# Shaping a minibinder against DivIVA

A protein surface that mixes oily and charged side chains poses a chemical problem: a binder must shield the nonpolar parts from water without burying charges that lack a partner. This site on the Bacillales cell division protein DivIVA spreads such a mixture over helices, strands and loops.

Target sequence: MSVKKWFSLEEANEMLPFVDQELKKMQGLKRNFEEKYTELRKQKNELAEKPGAEKDPFFVMEAELEFIQIEARGLIQNFQLTGVELKDIETGLVDFPALIEGQEVLLCWKQGEDRIRYYHGKDDGFAGRKPISD

Starting minibinder, 85 residues: MSLKERQQAAKEKAASIVKKLLAAIKAGDKDEAYNEMLELIAHFKSATKGAPDDFRLELKDVVFNTLRENGETNASVFLAVELFQ

Backbone model:
């Protein structure tokens, strides 16, 4: 297992352009996967309404879905190697492990915020985040 | 059972499934790992159906924290929850 990384507020803020860019890639892959998965299910439902035996006509679509999953897994693995905690792809939520006065906290950033302004304890989550003091 | 108690039970079940999944992966038991992955996806869908986003995020935190507590940052488990919820 990799050595745990503690981010300073400055280091975490400097990473935000990179984090935002990676989140956008992951979000694009998730959207593409959902669209293709929805289309695959639609076609399987339409086929189930028809008589007769037939070969599996969905191999290409299933392969496309597998390829998207492989690419997304690579992005997630590389992201996790930075030490940043990916919390939710859809809403763009990440946490940066940090120490404030020797206490383990998570610096919390949601995509769209111009910088990190909040933190929370490990058990508090996004809903329990507090402003970082001056 | 109250909403709070149902939500807590759902969190505990999610953690239990993740632990079983990780144990199956370590043992090289592919069939059990596959079954536990399917169970996790089904549980996540069921527990979050009609739930507010805050609970969905809390349940994801349980999955992530359970992975970390067992020394594992398994991207495939994370991805499955993201894609099949």

All structures and binding effects described here are computed, not measured. Each round makes its replacements in the best design so far and is compared with that design. Replacements are always in the binder, and because they come in pairs, an outcome belongs to the pair.

## Round 1: D53I/A75P

Q: What does D53I/A75P do to the starting design?

A: The predicted effect is strongly positive, and both replacements are carried forward. In helix 3, D53 only grazes target T91, whereas I53 rests against target K110 and F126, plausibly a good setting for a nonpolar side chain. In helix 4, A75 lies against target I76 and Q77, while P75 just brushes target R73. The binder also shifts, bringing its Y34, M37 and L38 onto target Y37 and taking its F78 and L79 off target I76.

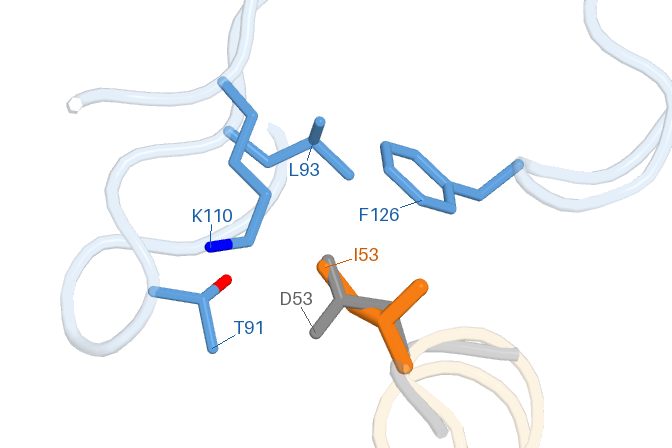
D53I near target T91, K110 and F126, with the old binder laid onto the new pose, the old side chain gray, the new one orange and target residues blue. The close-ups each come from a single predicted structure, whose polar contacts are dashed; the text follows the consensus of the predictions, so the two can differ.

## Round 2: K60R/Q85W

Q: How does K60R/Q85W fare?

A: It is expected to reduce affinity and is dropped. K60 in helix 3 forms a salt bridge with target D88 and a hydrogen bond to the backbone of target K87. Arginine keeps the charge but makes neither link, suggesting that geometry matters too. At the binder's tail, W85 skims target K30, D88 and E90, as glutamine does.

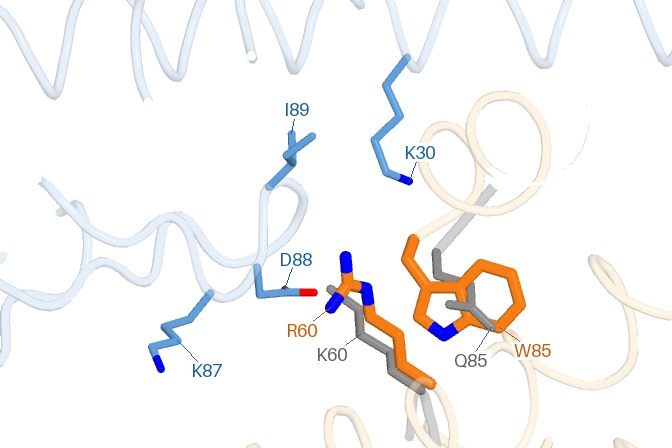
K60R and Q85W with target K30, K87, D88 and I89.

## Round 3: I53A/L83I

Q: What follows from I53A/L83I?

A: This variant is expected to be a much weaker binder and is set aside. I53 contacts target K110 and F126, while L83 in helix 4 nestles among target K30, F33 and A72. The variant cannot be placed reliably, so its contacts are unknown. Alanine may be too short, and isoleucine may branch too near the backbone.

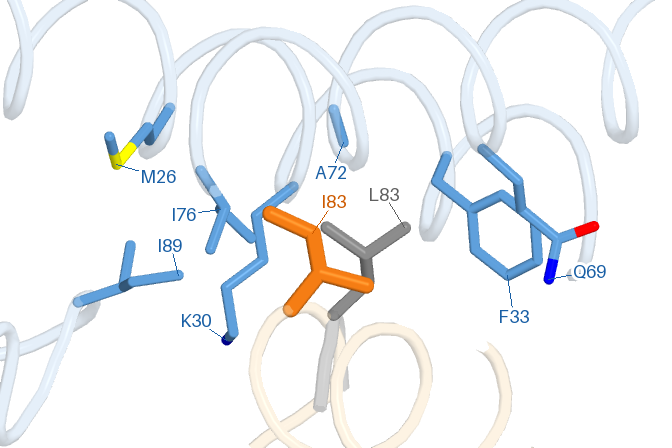
L83I among target K30, F33, Q69 and A72.

## Round 4: L79G/L83V

Q: What happens when L79G/L83V trims helix 4?

A: The pair is predicted to be very harmful, so both leucines stay. L79 lies against target Q69 and R73, and L83 against target K30, F33 and A72. No dependable complex emerges for the variant. Both replacements remove nonpolar surface, and glycine may also loosen the helix.

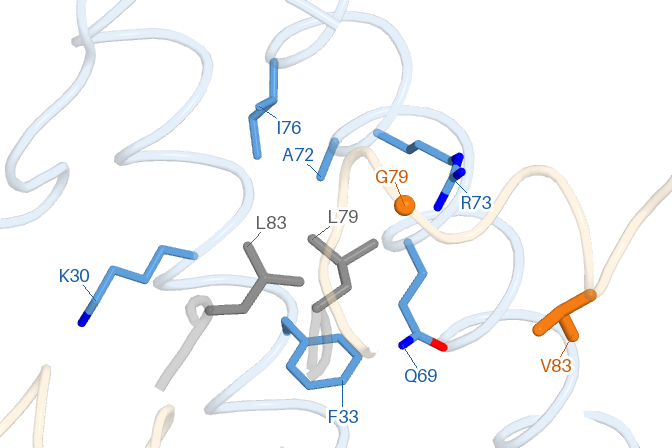
L79G and L83V laid onto the earlier design's pose, near target F33, Q69, A72 and R73.

## Round 5: D54L/L57Q

Q: How does helix 3 respond to D54L/L57Q?

A: The predicted effect is strongly negative, and neither replacement is kept. D54 sits against target G125 and F126 and hydrogen-bonds to the backbone of target F126 and A127, while L57 touches target D88. The variant's placement is uncertain, but a leucine side chain cannot make those bonds, which may contribute.

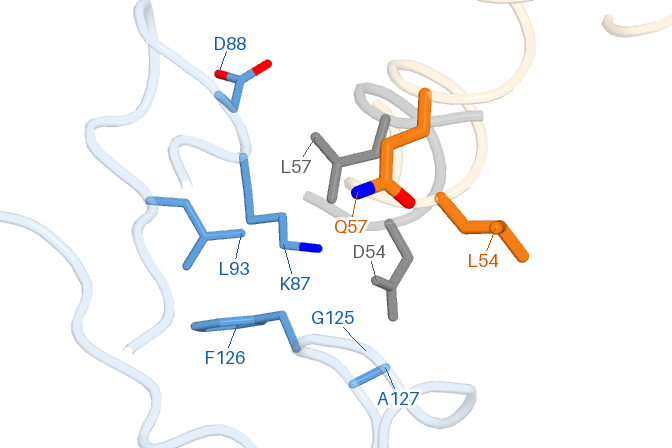
D54L and L57Q with target D88, G125, F126 and A127.

## Round 6: M37I/D54N

Q: What is the effect of M37I/D54N?

A: Affinity is expected to fall sharply, and the pair is discarded. M37 in helix 2 rests on target Y37, and D54 bonds to the target loop at F126 and A127. The new contacts cannot be read with confidence. Asparagine resembles aspartate in size but is neutral, so the loop may prefer a charge, though M37I could equally be responsible.

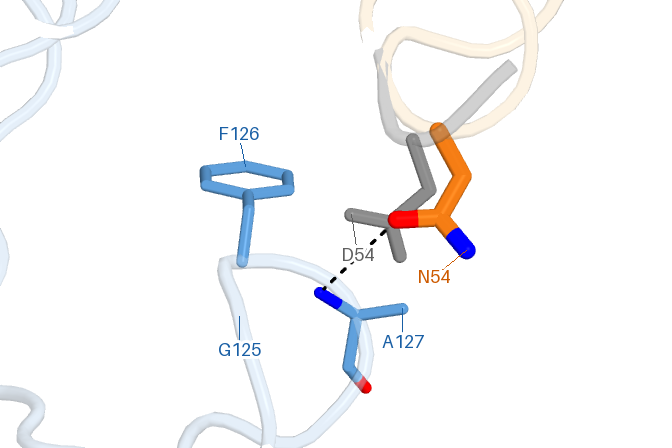
D54N beside target G125, F126 and A127.

## Round 7: L79I/F84S

Q: What does L79I/F84S do in helix 4?

A: It is expected to enhance affinity greatly and becomes part of the best design so far. I79 keeps leucine's partners, target Q69 and R73. F84 lies across target F33, E34 and Y37, whereas S84 hardly reaches F33. Binder M37 now meets target F33, binder I41 meets target Y37, and binder K60 settles against target D88 while losing its backbone bond. Removing the ring may make room for helix 2, although neither replacement is tested alone.

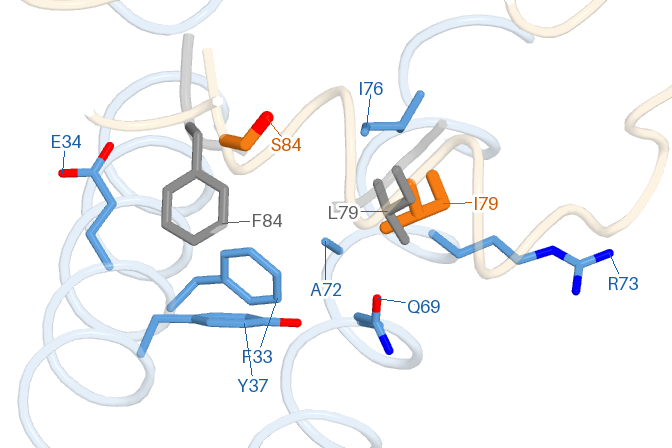
L79I and F84S with target F33, E34, Y37, Q69 and R73.

## Round 8: M37Q/E82D

Q: How does M37Q/E82D compare?

A: A much weaker binder is expected, so the pair is dropped. M37 touches target F33 and Y37, but the more polar Q37 retains only Y37. E82 in helix 4 leans on target I89, while the shorter D82 merely grazes target I76 and I89. Both replacements probably leave nonpolar surface less covered.

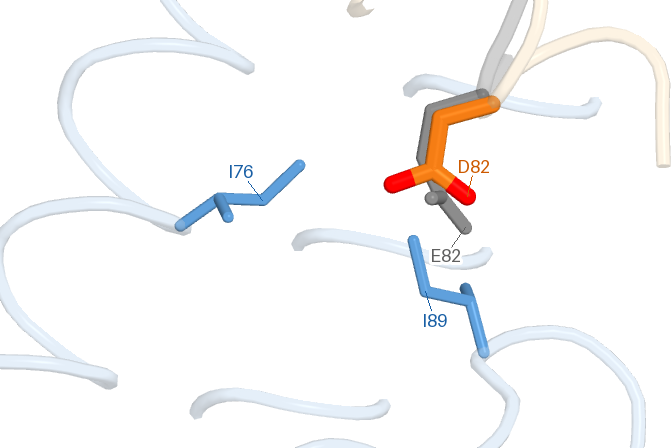
E82D near target I76 and I89.

## Round 9: S16E/I41V

Q: What comes of S16E/I41V?

A: The predicted effect is negative, and the best design so far stands. Position 16 in helix 1 has no consistent target contact with either residue. I41 in helix 2 reaches target E34 and Y37, whereas valine, a carbon smaller, only brushes E34. Binder M37 also leaves target F33, suggesting a looser fit for this helix.

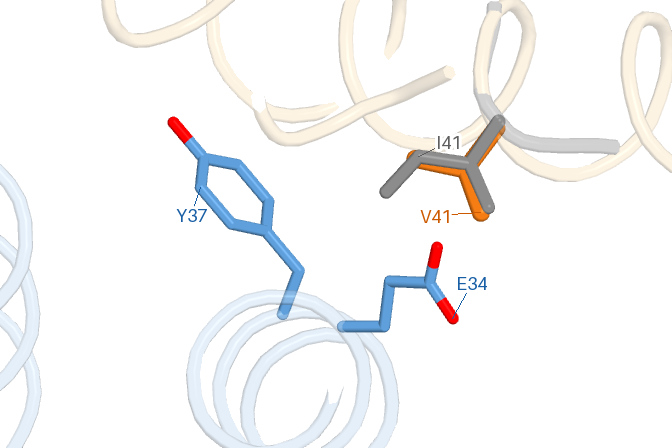
I41V beside target E34 and Y37.

## Round 10: L57V/S84N

Q: Where does L57V/S84N lead?

A: It is predicted to be very harmful and is not retained. Leucine and valine at 57 both sit at the fringe of target K87, D88 and L93. N84 engages target F33 more than serine does, but binder M37, I41 and P75 lose their packing against target F33, Y37 and R73, respectively. A larger residue at 84 may compete with helix 2.

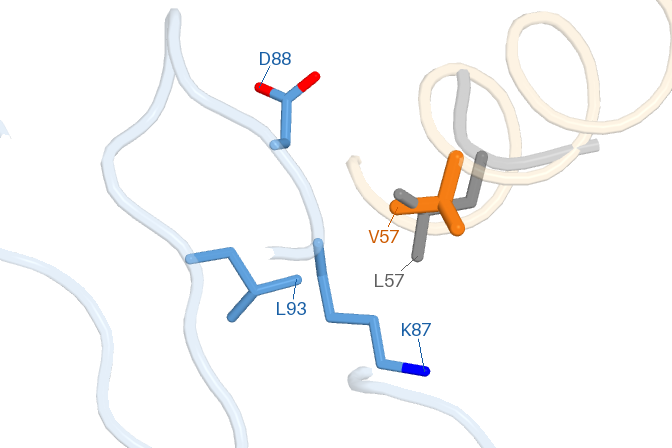
L57V with target K87, D88 and L93.

## Round 11: I53F/L83M

Q: What results from the nonpolar replacements I53F/L83M?

A: They are expected to reduce affinity greatly, and neither is adopted. I53 fits against target K110 and F126, and L83 among target K30, F33, Q69 and A72. Without a trustworthy arrangement for the variant, one can only infer that shape matters beyond oiliness at one or both positions.

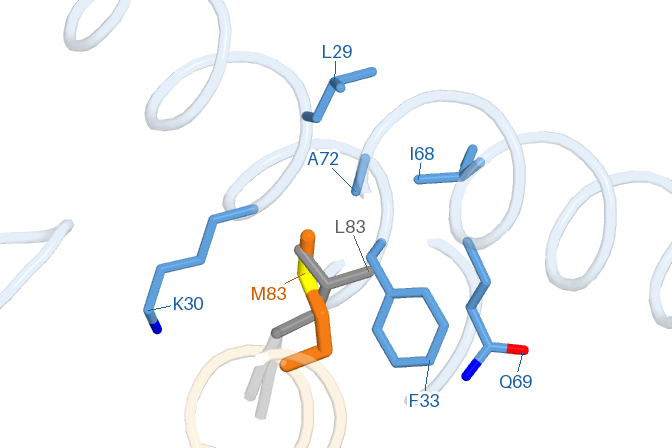
L83M among target K30, F33, Q69 and A72.

## Round 12: Y34W/I79E

Q: How does the design take Y34W/I79E?

A: The predicted effect is strongly negative, so Y34 and I79 remain. Y34 in helix 2 lies along target Y37, L40 and K44 and hydrogen-bonds to target E62, while I79 contacts target Q69 and R73. The variant has no reliable placement. Tryptophan lacks the tyrosine hydroxyl, and glutamate puts a charge at a packing position, either of which could be costly.

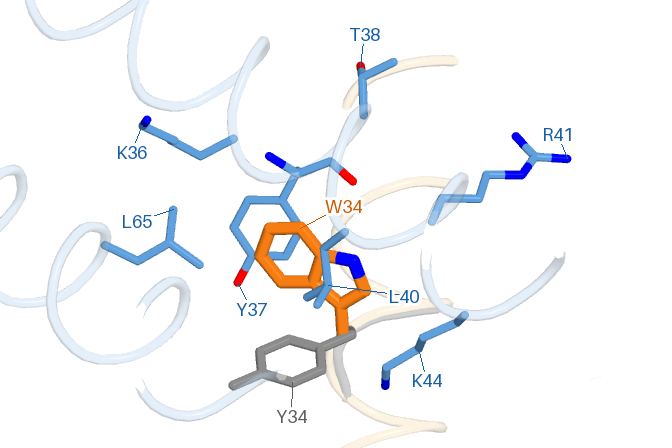
Y34W laid onto the earlier design's pose, near target Y37, L40, R41 and K44.

## Round 13: D31M/L57Y

Q: What does D31M/L57Y change?

A: The variant is expected to be a weaker binder and is set aside. In helix 2, D31 forms a salt bridge with target K44, while M31 touches target F58 instead. Y57 goes beyond leucine's glancing contacts, pressing on target D88 and L93 and hydrogen-bonding to target T91. These additions may not repay the lost charge pair.

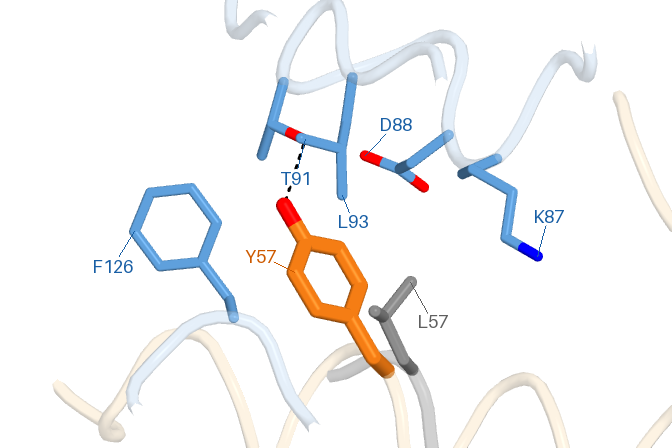
L57Y with target D88, T91 and L93.

## Round 14: I79V/L83I

Q: What about I79V/L83I?

A: The pair is predicted to be harmful and is left out. V79 keeps target R73 but trades target Q69 for A72. I83 retains target F33, Q69 and A72 but loses leucine's contact with target K30. Small differences in length and branching seem to matter along helix 4.

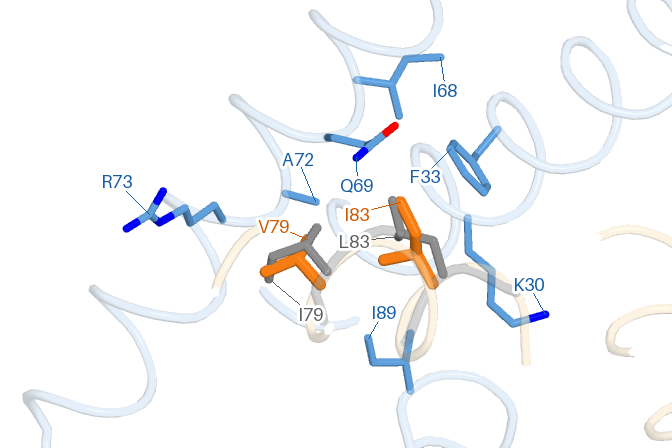
I79V and L83I with target K30, F33, Q69, A72 and R73.

## Round 15: K30A/D54P

Q: How does K30A/D54P turn out?

A: A large loss of affinity is predicted, and the pair is discarded. Binder K30 in helix 2 forms a salt bridge with target E62, whereas A30 only skims target K44. P54 touches target A127 but lacks aspartate's hydrogen bonds to that loop. Losing polar links at two separate places is a likely explanation.

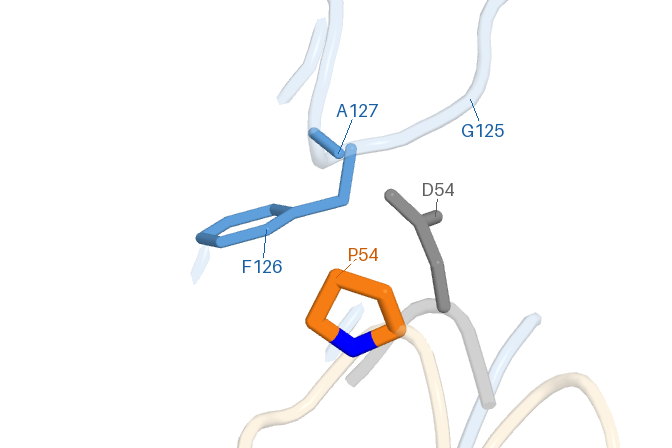
D54P beside target G125, F126 and A127.

## Round 16: M37V/L83W

Q: What is the outcome of M37V/L83W?

A: The predicted effect is strongly negative, and nothing is carried forward. V37 keeps methionine's partners, target F33 and Y37. W83 loses target Q69 but extends to target L29, I76 and I89, while binder I41 comes off target Y37. The contacts do not readily explain so large a drop, though the bulky ring may cause crowding.

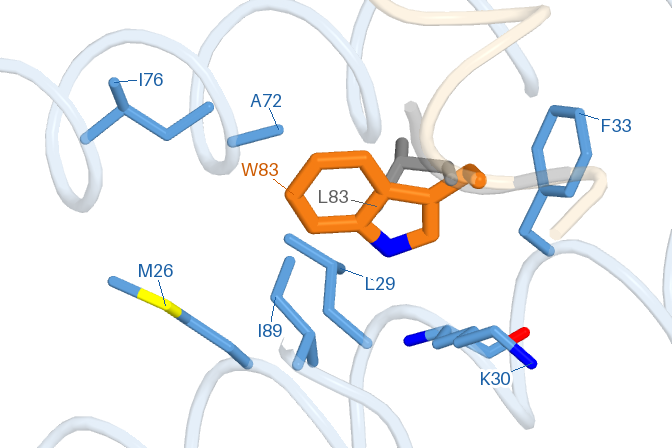
L83W among target L29, K30, F33, A72, I76 and I89.

## Round 17: I41L/A80E

Q: What happens with I41L/A80E?

A: It is expected to give a far weaker binder and is dropped. I41 rests against target E34 and Y37, and A80 in helix 4 lightly touches target F33 and Q69. No convincing complex is found for the variant. Glutamate may bring charge into a tight space, or leucine may fit differently from isoleucine.

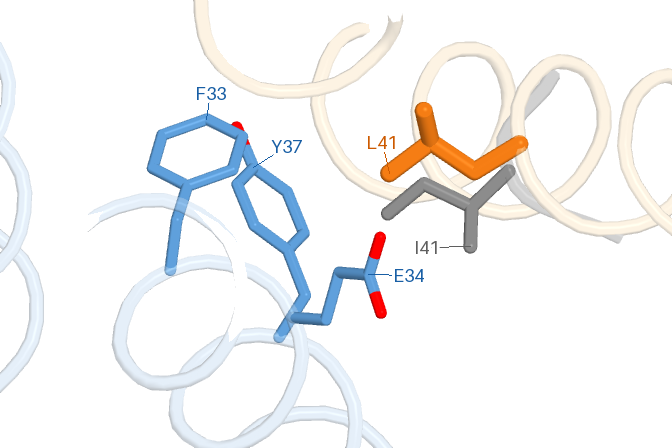
I41L laid onto the earlier design's pose, near target F33, E34 and Y37.

## Round 18: L22V/L38D

Q: How does L22V/L38D fare?

A: It is predicted to be helpful, and both replacements are kept. Position 22 in helix 1 has no consistent target contact before or after. In helix 2, L38 lies against target Y37 and R41, while D38 hydrogen-bonds to that tyrosine and forms a salt bridge with the arginine. Binder N35 also bonds to target R41, and binder K60 regains the backbone of target K87. These polar links may outweigh the losses, as binder M37 leaves target F33 and binder I41 and K45 leave target E34.

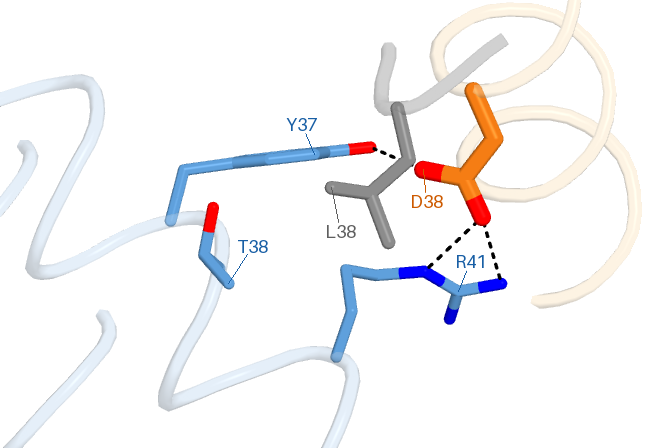
L38D with target Y37, T38 and R41.

## The resulting design: L22V/L38D/D53I/A75P/L79I/F84S

The best design overall combines rounds 1, 7 and 18. Its interface is modelled with confidence, and it is expected to be a much stronger binder than the start.

Final sequence: MSLKERQQAAKEKAASIVKKLVAAIKAGDKDEAYNEMDELIAHFKSATKGAPIDFRLELKDVVFNTLRENGETNPSVFIAVELSQ

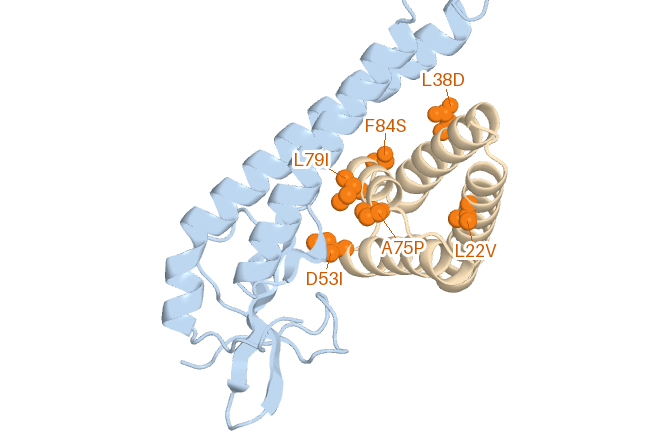
The whole final complex, with the target pale blue, the binder pale orange and the side chains that differ from the start as orange spheres.

## What this target wants from a binder

The predictions favor an interface shared by three binder helices, though paired replacements make each single preference an inference. On helix 2, they favor Y34, M37 and I41 around target Y37, supported by a lysine at binder position 30 for target E62 and an aspartate at 38 for target R41.

On helix 3, they favor a medium-sized nonpolar I53 against target F126, and D54 to accept hydrogen bonds from the target loop's backbone. Binder R56 and K60 supply positive charge for target D88.

On helix 4, they favor I79 against target Q69 and R73, E82 long enough to reach target I89, L83 beside target F33 and A72, and a small residue at 84.

The predictions argue against removing established salt bridges, replacing D54, altering the size or branching of binder residues 41, 53 and 83, or placing glutamate at 79 or 80. Extra contacts alone are a poor guide: the variants with Y57 or W83 touch more of the target at those positions, yet are expected to bind more weakly.